# Designing a nanobody against phosphopantetheine adenylyltransferase

The target is bacterial phosphopantetheine adenylyltransferase: MKRVVYPGTFDPITNGHIDLVQRASKLFDSVVIAVAASNRKGPLFTLEERVSLAQKALSHLSNIEVCGFDCLLKDLVEEKQAYGVVRGLRAVSDFEYEFQLANMNRALAPSMESLFLTPAEHLSYISSSLVKEIASLGGDVSKFVPKLVQSALTDKYNELKA

The starting nanobody, numbered sequentially along its chain, is: EVQLVESGGGVVQPGGSLRLSCAASGFIVSMYETYWYRQAAGIERELIAAINPGGLTFYVDSVKGRFTISRDNSENTMYLQMNSLRAEDTGLYYCARLGYPLDEYVDEDDELSWGQGTLVTVSS

In silico complex, binder last:
Amino acid sequence: MKRVVYPGTFDPITNGHIDLVQRASKLFDSVVIAVAASNRKGPLFTLEERVSLAQKALSHLSNIEVCGFDCLLKDLVEEKQAYGVVRGLRAVSDFEYEFQLANMNRALAPSMESLFLTPAEHLSYISSSLVKEIASLGGDVSKFVPKLVQSALTDKYNELKA
Amino acid sequence: EVQLVESGGGVVQPGGSLRLSCAASGFIVSMYETYWYRQAAGIERELIAAINPGGLTFYVDSVKGRFTISRDNSENTMYLQMNSLRAEDTGLYYCARLGYPLDEYVDEDDELSWGQGTLVTVSS
């Protein structure tokens, strides 16, 4: 069974993330969407909210699992008995940097594979950071996130204004 | 090293035009999500325009129809064409690039790369 982990903050999950998950779900037997419990600035959404939004946004896929994590990524990969991790590449210069780093890394050190996918529609997606910025200004994000995520953003920023 | 250098600011009368430039080095401008922000006195920086690698653009309502973000890949430079300027457009204008490339790092707001800013004054 080939299982992979897709780690991220997903604050919130976007159409770009969903596209990458859909493509990974066709390549592997199982995909674990691993939602990081925190980041340096504190996410806009709680861990439970981010897990719930991702579960709902990916409910059309049968071979995915969404979970939170607060451990080292390598420990999660081992716990899930995963083949490795999947990451998205958004720019050519990111790939060149990551490839050079991997070549400098020892020994292909070892048991955890890192796999990189380019987005199927790489030119039509925007970052979670830009989605949040647009929504905070009352802008329309319907092209970039599922409707349930758009509603969650609207509700969250209305709460913060109150 | 990543560097963004804004230029083209100045003093202009209401209704006038300016074109701001953001010269980039250390990265290919068309490969990143990039932005224009502005900061009026006593106010936090605000996003005004963005462009993604595919050329998809966003504008806040207050500048939509008046401002145009663009880029010239041969010069590795991003531009903001500002037309029909108003007094409320006065401020320090910054260009910025989305931070270092991995999905989990991109979600951290602190990871933007910023220019030093160029001052636009619309004198009444």
């Amino acid at each position: 069974m080939k299982r992979v982990v897709y780690p991220g903050t997903f604050d919130p999950i976007t159409n770009g993330h969903i596209d990458l998950v859909q493509r990974a779900s066709k390549l592997f037997d199982s995909v674990v969407i691993a939602v990081a419990a925190s980041n340096r600035k504190g996410p806009l959404f709680t861990l439970e909210e981010r897990v719930s939004l991702a579960q709902k946004a990916l409910s059309h896929l049968s071979n995915i699992e969404v979970c939170g994590f607060d451990c080292l990524l390598k420990d999660l990969v081992e716990e899930k008995q995963a083949y490795g991790v999947v990451r998205g590449l958004r720019a050519v210069s990111d790939f060149e940097y990551e490839f050079q780093l991997a070549n400098m890394n020892r020994a292909l050190a070892p048991s955890m594979e890192s796999l990189f996918l380019t987005p199927a529609e790489h030119l039509s997606y925007i970052s979670s950071s830009l989605v949040k910025e647009i929504a905070s200004l009352g802008g329309d994000v319907s092209k970039f996130v599922p409707k349930l995520v758009q509603s969650a953003l609207t509700d969250k920023y209305n709460e913060l204004k109150a | 090293e990543v560097q963004l250098v804004e230029s083209g600011g100045g003093v202009v009368q209401p209704g006038g035009s300016l074109r701001l430039s953001c010269a980039a080095s250390g990265f290919i401008v068309s490969m990143y999500e990039t932005y224009w922000y502005r900061q009026a006195a006593g106010i936090e920086r605000e996003l005004i325009a963005a462009i993604n690698p595919g050329g998809l653009t966003f504008y806040v309502d207050s500048v939509k129809g008046r401002f145009t973000i663009s880029r010239d890949n041969s010069e590795n430079t991003m531009y903001l064409q500002m037309n029909s300027l108003r007094a409320e457009d006065t401020g320090l204008y910054y260009c910025a690039r989305l931070g270092y490339p991995l999905d989990e790092y991109v979600d951290e707001d602190d990871e933007l790369s910023w220019g030093q800013g160029t001052l636009v004054t619309v004198s009444s």

Every structure and binding effect described here is a computed prediction, not a measurement.

## 1. E33D/N52Q/G54R

What does E33D/N52Q/G54R do to the starting design? The variant ranks far worse and has no reliable pose. Originally, binder E33 hydrogen-bonds to target S127, including its backbone, and binder N52 to the backbone of target L123 and Y125. Aspartate and glutamine keep the chemistry but change the reach, which may misplace the polar groups.

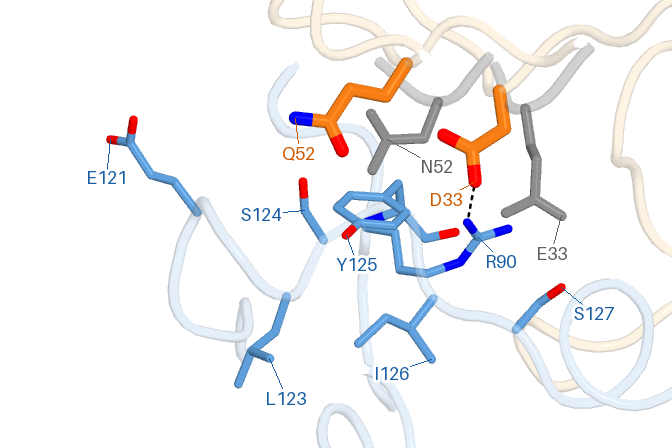
N52Q and E33D, with old side chains in gray and new in orange, near target L123, Y125 and S127 in blue. The close-ups each come from a single predicted structure, whose polar contacts are dashed; the description keeps to bonds found in a majority of the models.

## 2. Y32T/Y35L/F58L/D110E

How does Y32T/Y35L/F58L/D110E, which replaces three aromatic rings, fare? Predicted affinity is much lower. The rings supplied a hydrogen bond to target D94 and packing against target L130 and I134. The variant cannot be placed with confidence, so which loss matters is unclear.

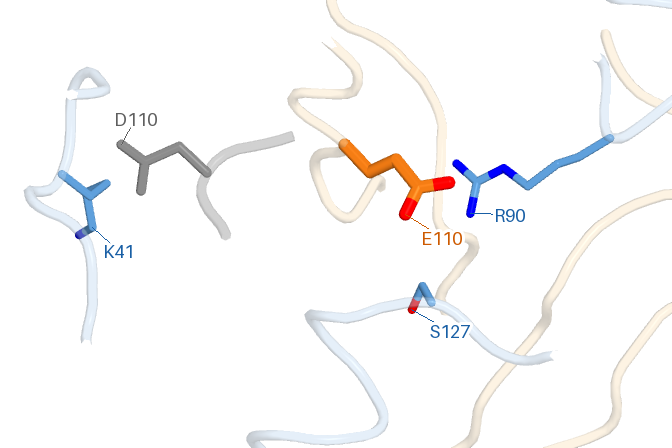
D110E near target K41, R90 and S127, with the variant laid onto the earlier pose.

## 3. E33L/G54M/D103Y/D110W

Suppose acids and a glycine give way to more hydrophobic residues, in E33L/G54M/D103Y/D110W? This is predicted to be very damaging, and no dependable pose emerges. Leucine cannot make the side-chain hydrogen bonds of binder E33 to target S127, and D110W removes a negative charge beside target K41.

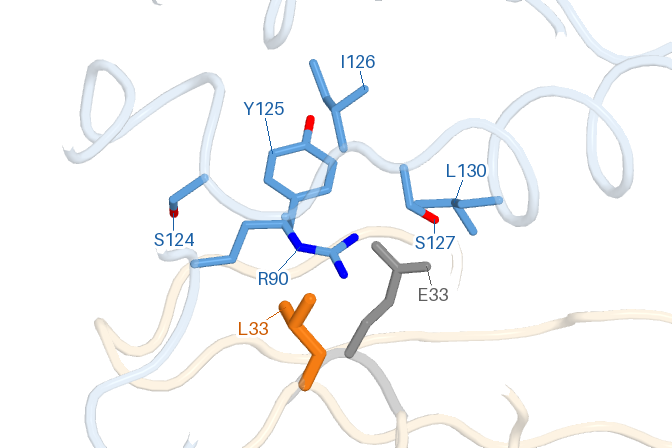
E33L near target I126, S127 and L130.

## 4. Y32T/E33V/A50L/D110Q

Does Y32T/E33V/A50L/D110Q help or hurt? It is expected to hurt badly. Valine gives up the carboxylate facing target S127, and leucine may crowd the spot where binder A50 meets target L130. Without a trustworthy pose, both explanations are tentative.

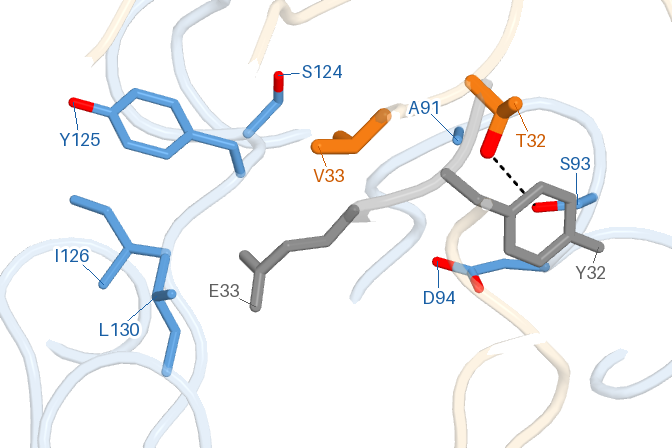
E33V and Y32T near target S93, D94, I126 and L130.

## 5. Y100L/Y105F/E108D

What happens with Y100L/Y105F/E108D, all in CDR3? The variant ranks better and becomes the best design so far. The pose shifts, and binder position 105, which only grazed target R87, now packs against target L101. Losing the hydroxyl plausibly suits that nonpolar neighbor, though the mutations are not tested separately. Binder P53 also gains packing against target A91, while position 100 leaves target Y97 and binder Y32 loses its hydrogen bond to target D94.

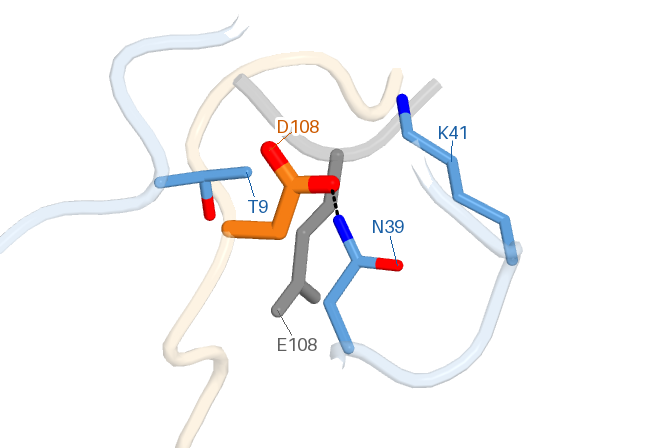
E108D near target T9, N39 and K41, with the old binder laid onto the new pose.

## 6. Y32Q/E33D/L100V/L102R

With those mutations carried forward, what does Y32Q/E33D/L100V/L102R do? By the model, the variant is much less likely to bind, and its pose is uncertain. Of the replaced residues, only E33 was firmly engaged, so suspicion falls on the shorter aspartate failing to reach target S127.

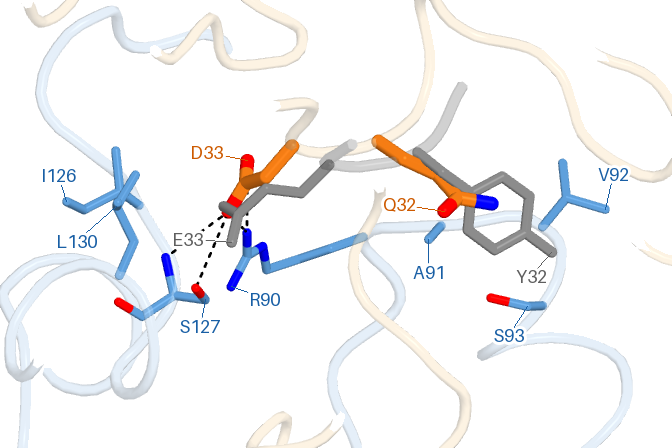
E33D and Y32Q near target S93, S127 and L130.

## 7. G26K/Y32R/N52S/E111W

How does a more positive binder, made by G26K/Y32R/N52S/E111W, compare? It ranks far worse, with no convincing placement. Binder E111 lay against target K41, so tryptophan may forfeit a charge attraction. Serine may also fall short of the target backbone that binder N52 reached.

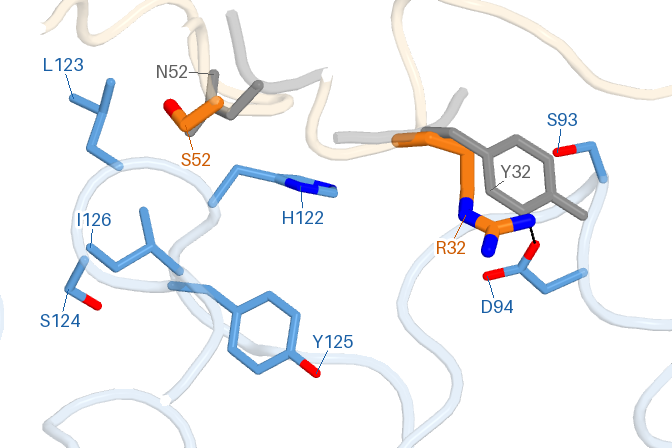
N52S and Y32R near target S93, D94, L123 and Y125.

## 8. M31G/E104G/D109T/L112K

What comes of M31G/E104G/D109T/L112K? Predicted affinity is higher, and all four mutations join the best design so far. Binder L112 had no lasting contact, whereas lysine forms a salt bridge with target E133 and a hydrogen bond to target S129, a helical turn apart. The pose shifts, bringing binder Y37 against target E133 and binder L100 against target Y97, while position 31 gives up its packing against target S93. The new charge pair is a plausible cause, but the other mutations may contribute.

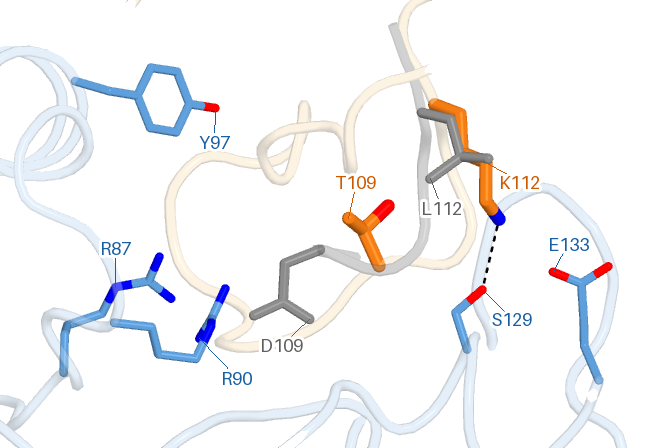
D109T and L112K near target R90, S129 and E133.

## 9. P53L/F58V/L102Y/F105Y

Where does P53L/F58V/L102Y/F105Y land? It ranks worse than the best design so far. Binder L53 and Y102 gain packing against target A91 and R40, but position 105 loses target F69 while keeping target L73. A hydroxyl may be unwelcome in that hydrophobic patch.

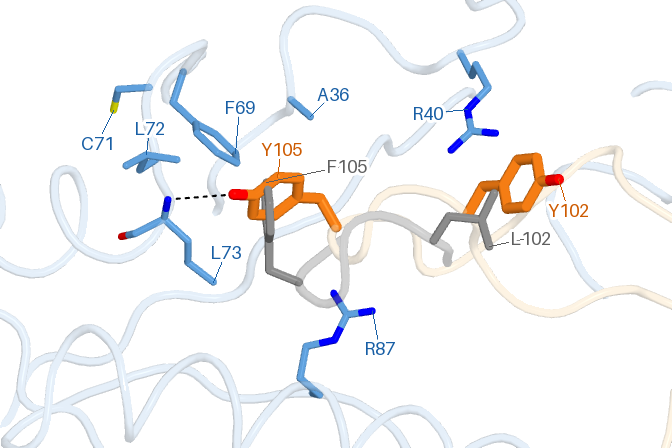
F105Y and L102Y near target R40, F69, L73 and R87.

## 10. F27L/E33Y/A50M/L98N

And F27L/E33Y/A50M/L98N? It is predicted to be severely damaging, leaving the pose unresolved. Binder E33, A50 and L98 together covered target S127 and L130. Larger residues at 33 and 50 may overfill that space, and tyrosine lacks glutamate's charged hydrogen-bond acceptor.

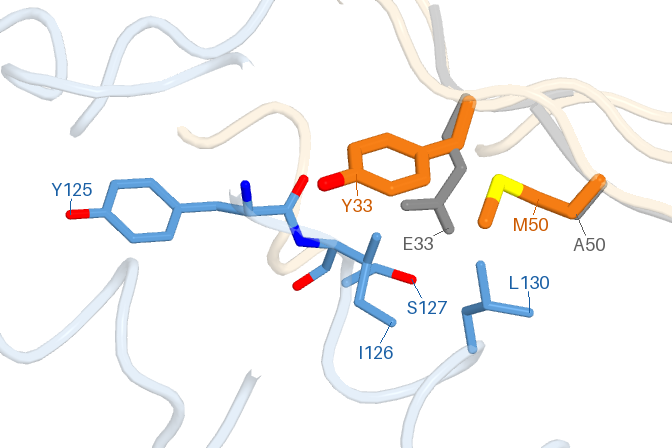
E33Y and A50M near target S127 and L130, with the variant laid onto the earlier pose.

## 11. L56I/F58W/L102P

What is the effect of L56I/F58W/L102P? It is predicted to be tolerated, ranking about the same, and is not kept. Binder I56 retains target F144 and adds S124, binder W58 extends from target I134 to L137, and the proline rests against target R40. The hydrophobic contacts survive, but the extra ones bring no evident gain.

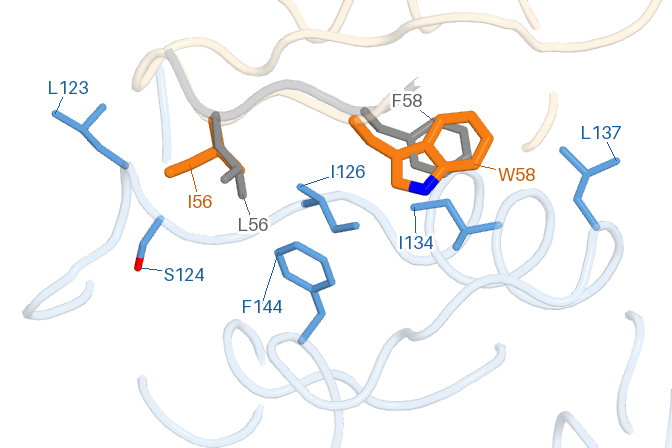
L56I and F58W near target S124, I134, L137 and F144.

## 12. N52T/F58W/L102P

What if the combination is N52T/F58W/L102P? Predicted affinity is essentially unchanged, so the best design so far stays. Threonine trades the hydrogen bonds to the backbone of target L123 and Y125 for packing against target I126. Those bonds therefore appear replaceable, at least alongside binder W58 and P102.

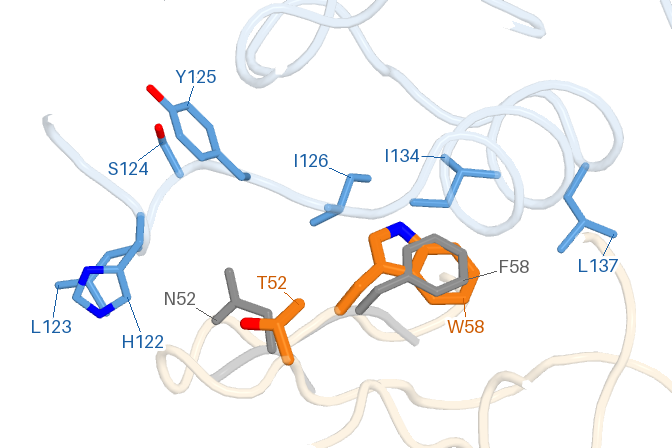
N52T and F58W near target L123, Y125, I126 and I134.

## 13. A50I/L56F/F105T/V106Y

How does redistributing bulk with A50I/L56F/F105T/V106Y work out? It is expected to hurt. Binder T105 loses target F69 and L73, while binder Y106 takes over the backbone hydrogen bond to target R87. In the shifted pose, binder E33 also loses its bond to the backbone of target S127. These losses seem to outweigh the broader packing of binder F56.

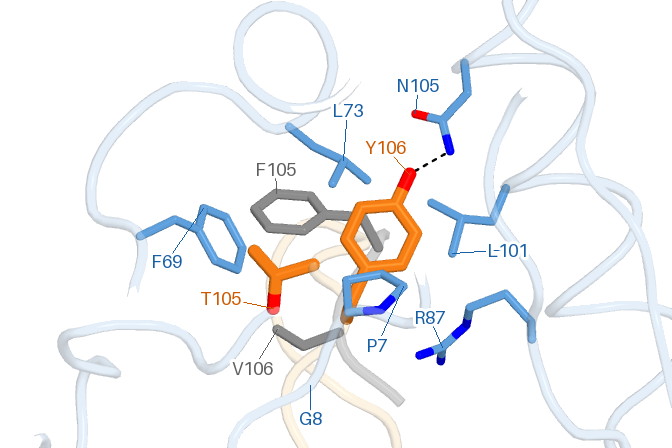
V106Y and F105T near target G8, F69, L73 and R87.

## 14. Y32T/F58L/D108F/E111V

Which way does Y32T/F58L/D108F/E111V go? Predicted affinity is far lower. Binder L58 spreads over more hydrophobic surface, and the backbone of binder F108 hydrogen-bonds to target T9. However, positions 32 and 111 stop packing against target S93 and K41, and binder D110 loses its salt bridge to target K132, though it also escapes the like charge of target D11. Weaker charge pairing may be responsible.

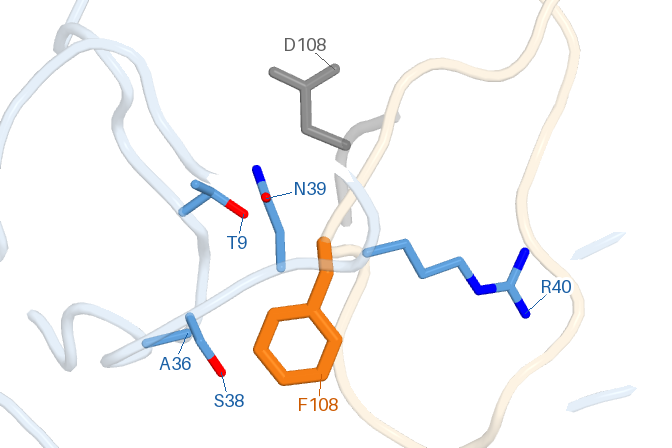
D108F near target T9, N39 and R40, with the old binder laid onto the new pose.

## 15. G31Y/Y32L/L98D/V106I

What about G31Y/Y32L/L98D/V106I? The variant ranks far worse. Binder D98 gains a salt bridge with target R90 but gives up leucine's packing against target S127, and position 106 leaves target G8. Binder D110 also loses its bridge to target K132, and binder K112 its hydrogen bond to target S129. The new charge pair apparently cannot compensate.

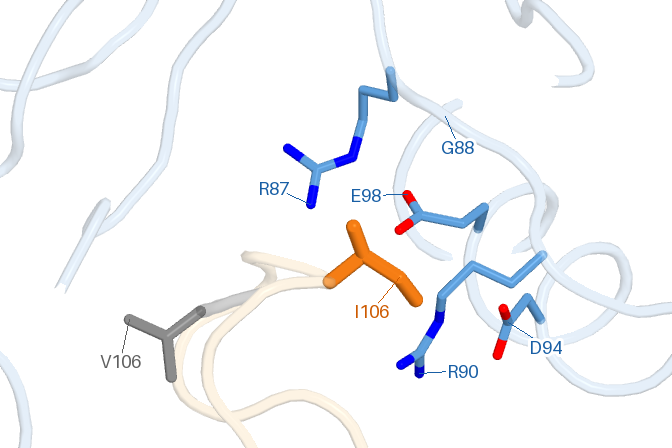
V106I near target R87, G88 and R90, with the old binder laid onto the new pose.

## 16. I28W/L102D/D108S

What follows from I28W/L102D/D108S, at positions that only brush the target? Binding is much less likely, by the model. The nanobody adopts a different pose, with its D102 against target T9 and its S108 hydrogen-bonded to target D94. Lightly engaged residues may still steer how the loops sit.

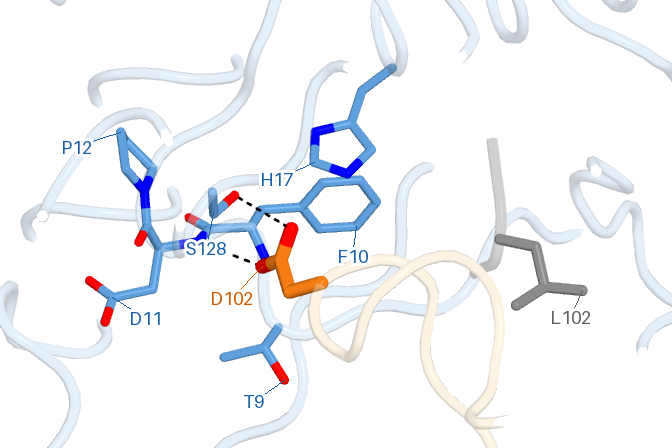
L102D near target T9, D11 and H17, with the old binder laid onto the new pose.

## 17. I28L/Y32F/N52Q

How do the conservative mutations I28L/Y32F/N52Q fare? They are predicted to be highly damaging. Binder F32 loses target S93, and binder Q52 only skims target Y125 and I126. Unlike threonine, glutamine gives up the backbone hydrogen bonds without firm packing in return, which may explain part of the drop.

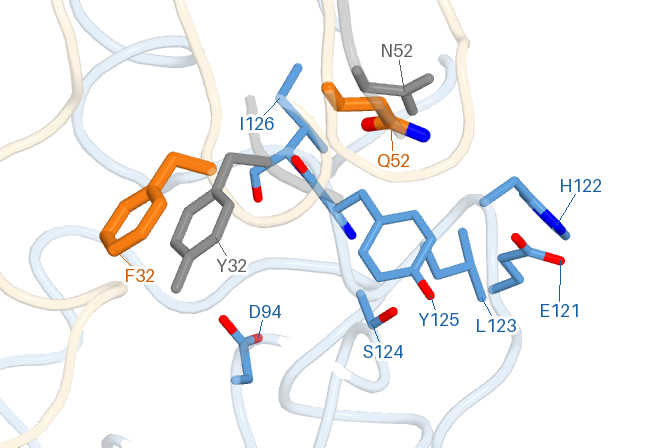
N52Q and Y32F near target D94, L123, Y125 and I126.

## 18. Y32T/F58Y/L102F

Does Y32T/F58Y/L102F move the prediction? It ranks worse. Binder Y58 keeps target I134, and binder F102 packs against target R40 and makes a backbone hydrogen bond to target Y97. The cost may come from position 32 leaving target S93 and binder L100 losing its packing against target Y97.

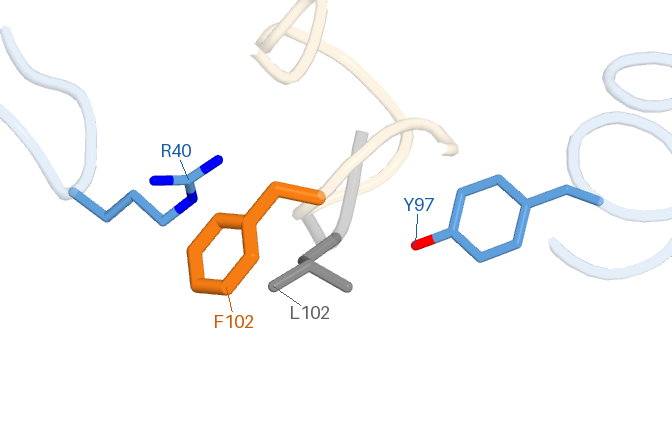
L102F near target R40 and Y97.

## What this target wants from a binder

The best design overall is variant 8, which combines Y100L/Y105F/E108D with M31G/E104G/D109T/L112K. It ranks far better than the start, and its interface is predicted with moderate confidence.

Its sequence is: EVQLVESGGGVVQPGGSLRLSCAASGFIVSGYETYWYRQAAGIERELIAAINPGGLTFYVDSVKGRFTISRDNSENTMYLQMNSLRAEDTGLYYCARLGLPLDGFVDDTDEKSWGQGTLVTVSS

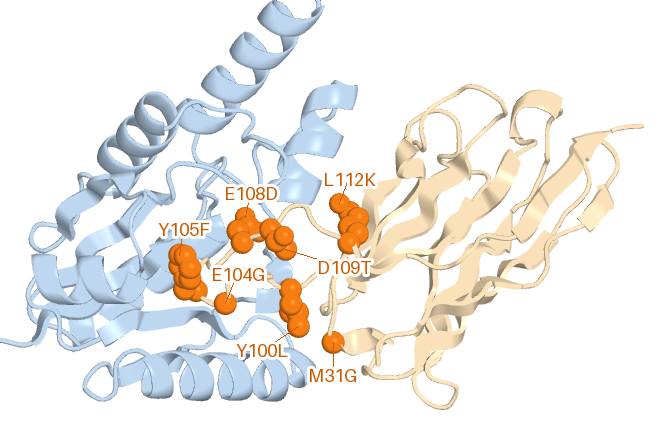
The whole final complex, with the target pale blue, the binder pale orange and side chains that differ from the start as orange spheres.

The predictions favor glutamate at binder position 33, hydrogen-bonded to target S127. Every variant replacing it ranks far worse, although each carries other mutations too. Nearby, they favor a small A50 against target L130, a nonpolar L98 against target S127, and hydrophobic residues at 56 and 58 against target F144 and I134. Binder position 52 suits asparagine, with threonine apparently tolerated.

In CDR3, they favor phenylalanine at 105 against target F69 and L73, and complementary charges: binder D110 with target K132, binder E111 near target K41, and binder K112 with target E133.

They argue against replacing binder Y32, enlarging A50, making L98 polar or removing the acids at 110 and 111, though all of this is inferred from grouped mutations. Even a conservative change in length, such as E33D or N52Q, deserves caution, and new contacts are no guarantee of higher predicted affinity.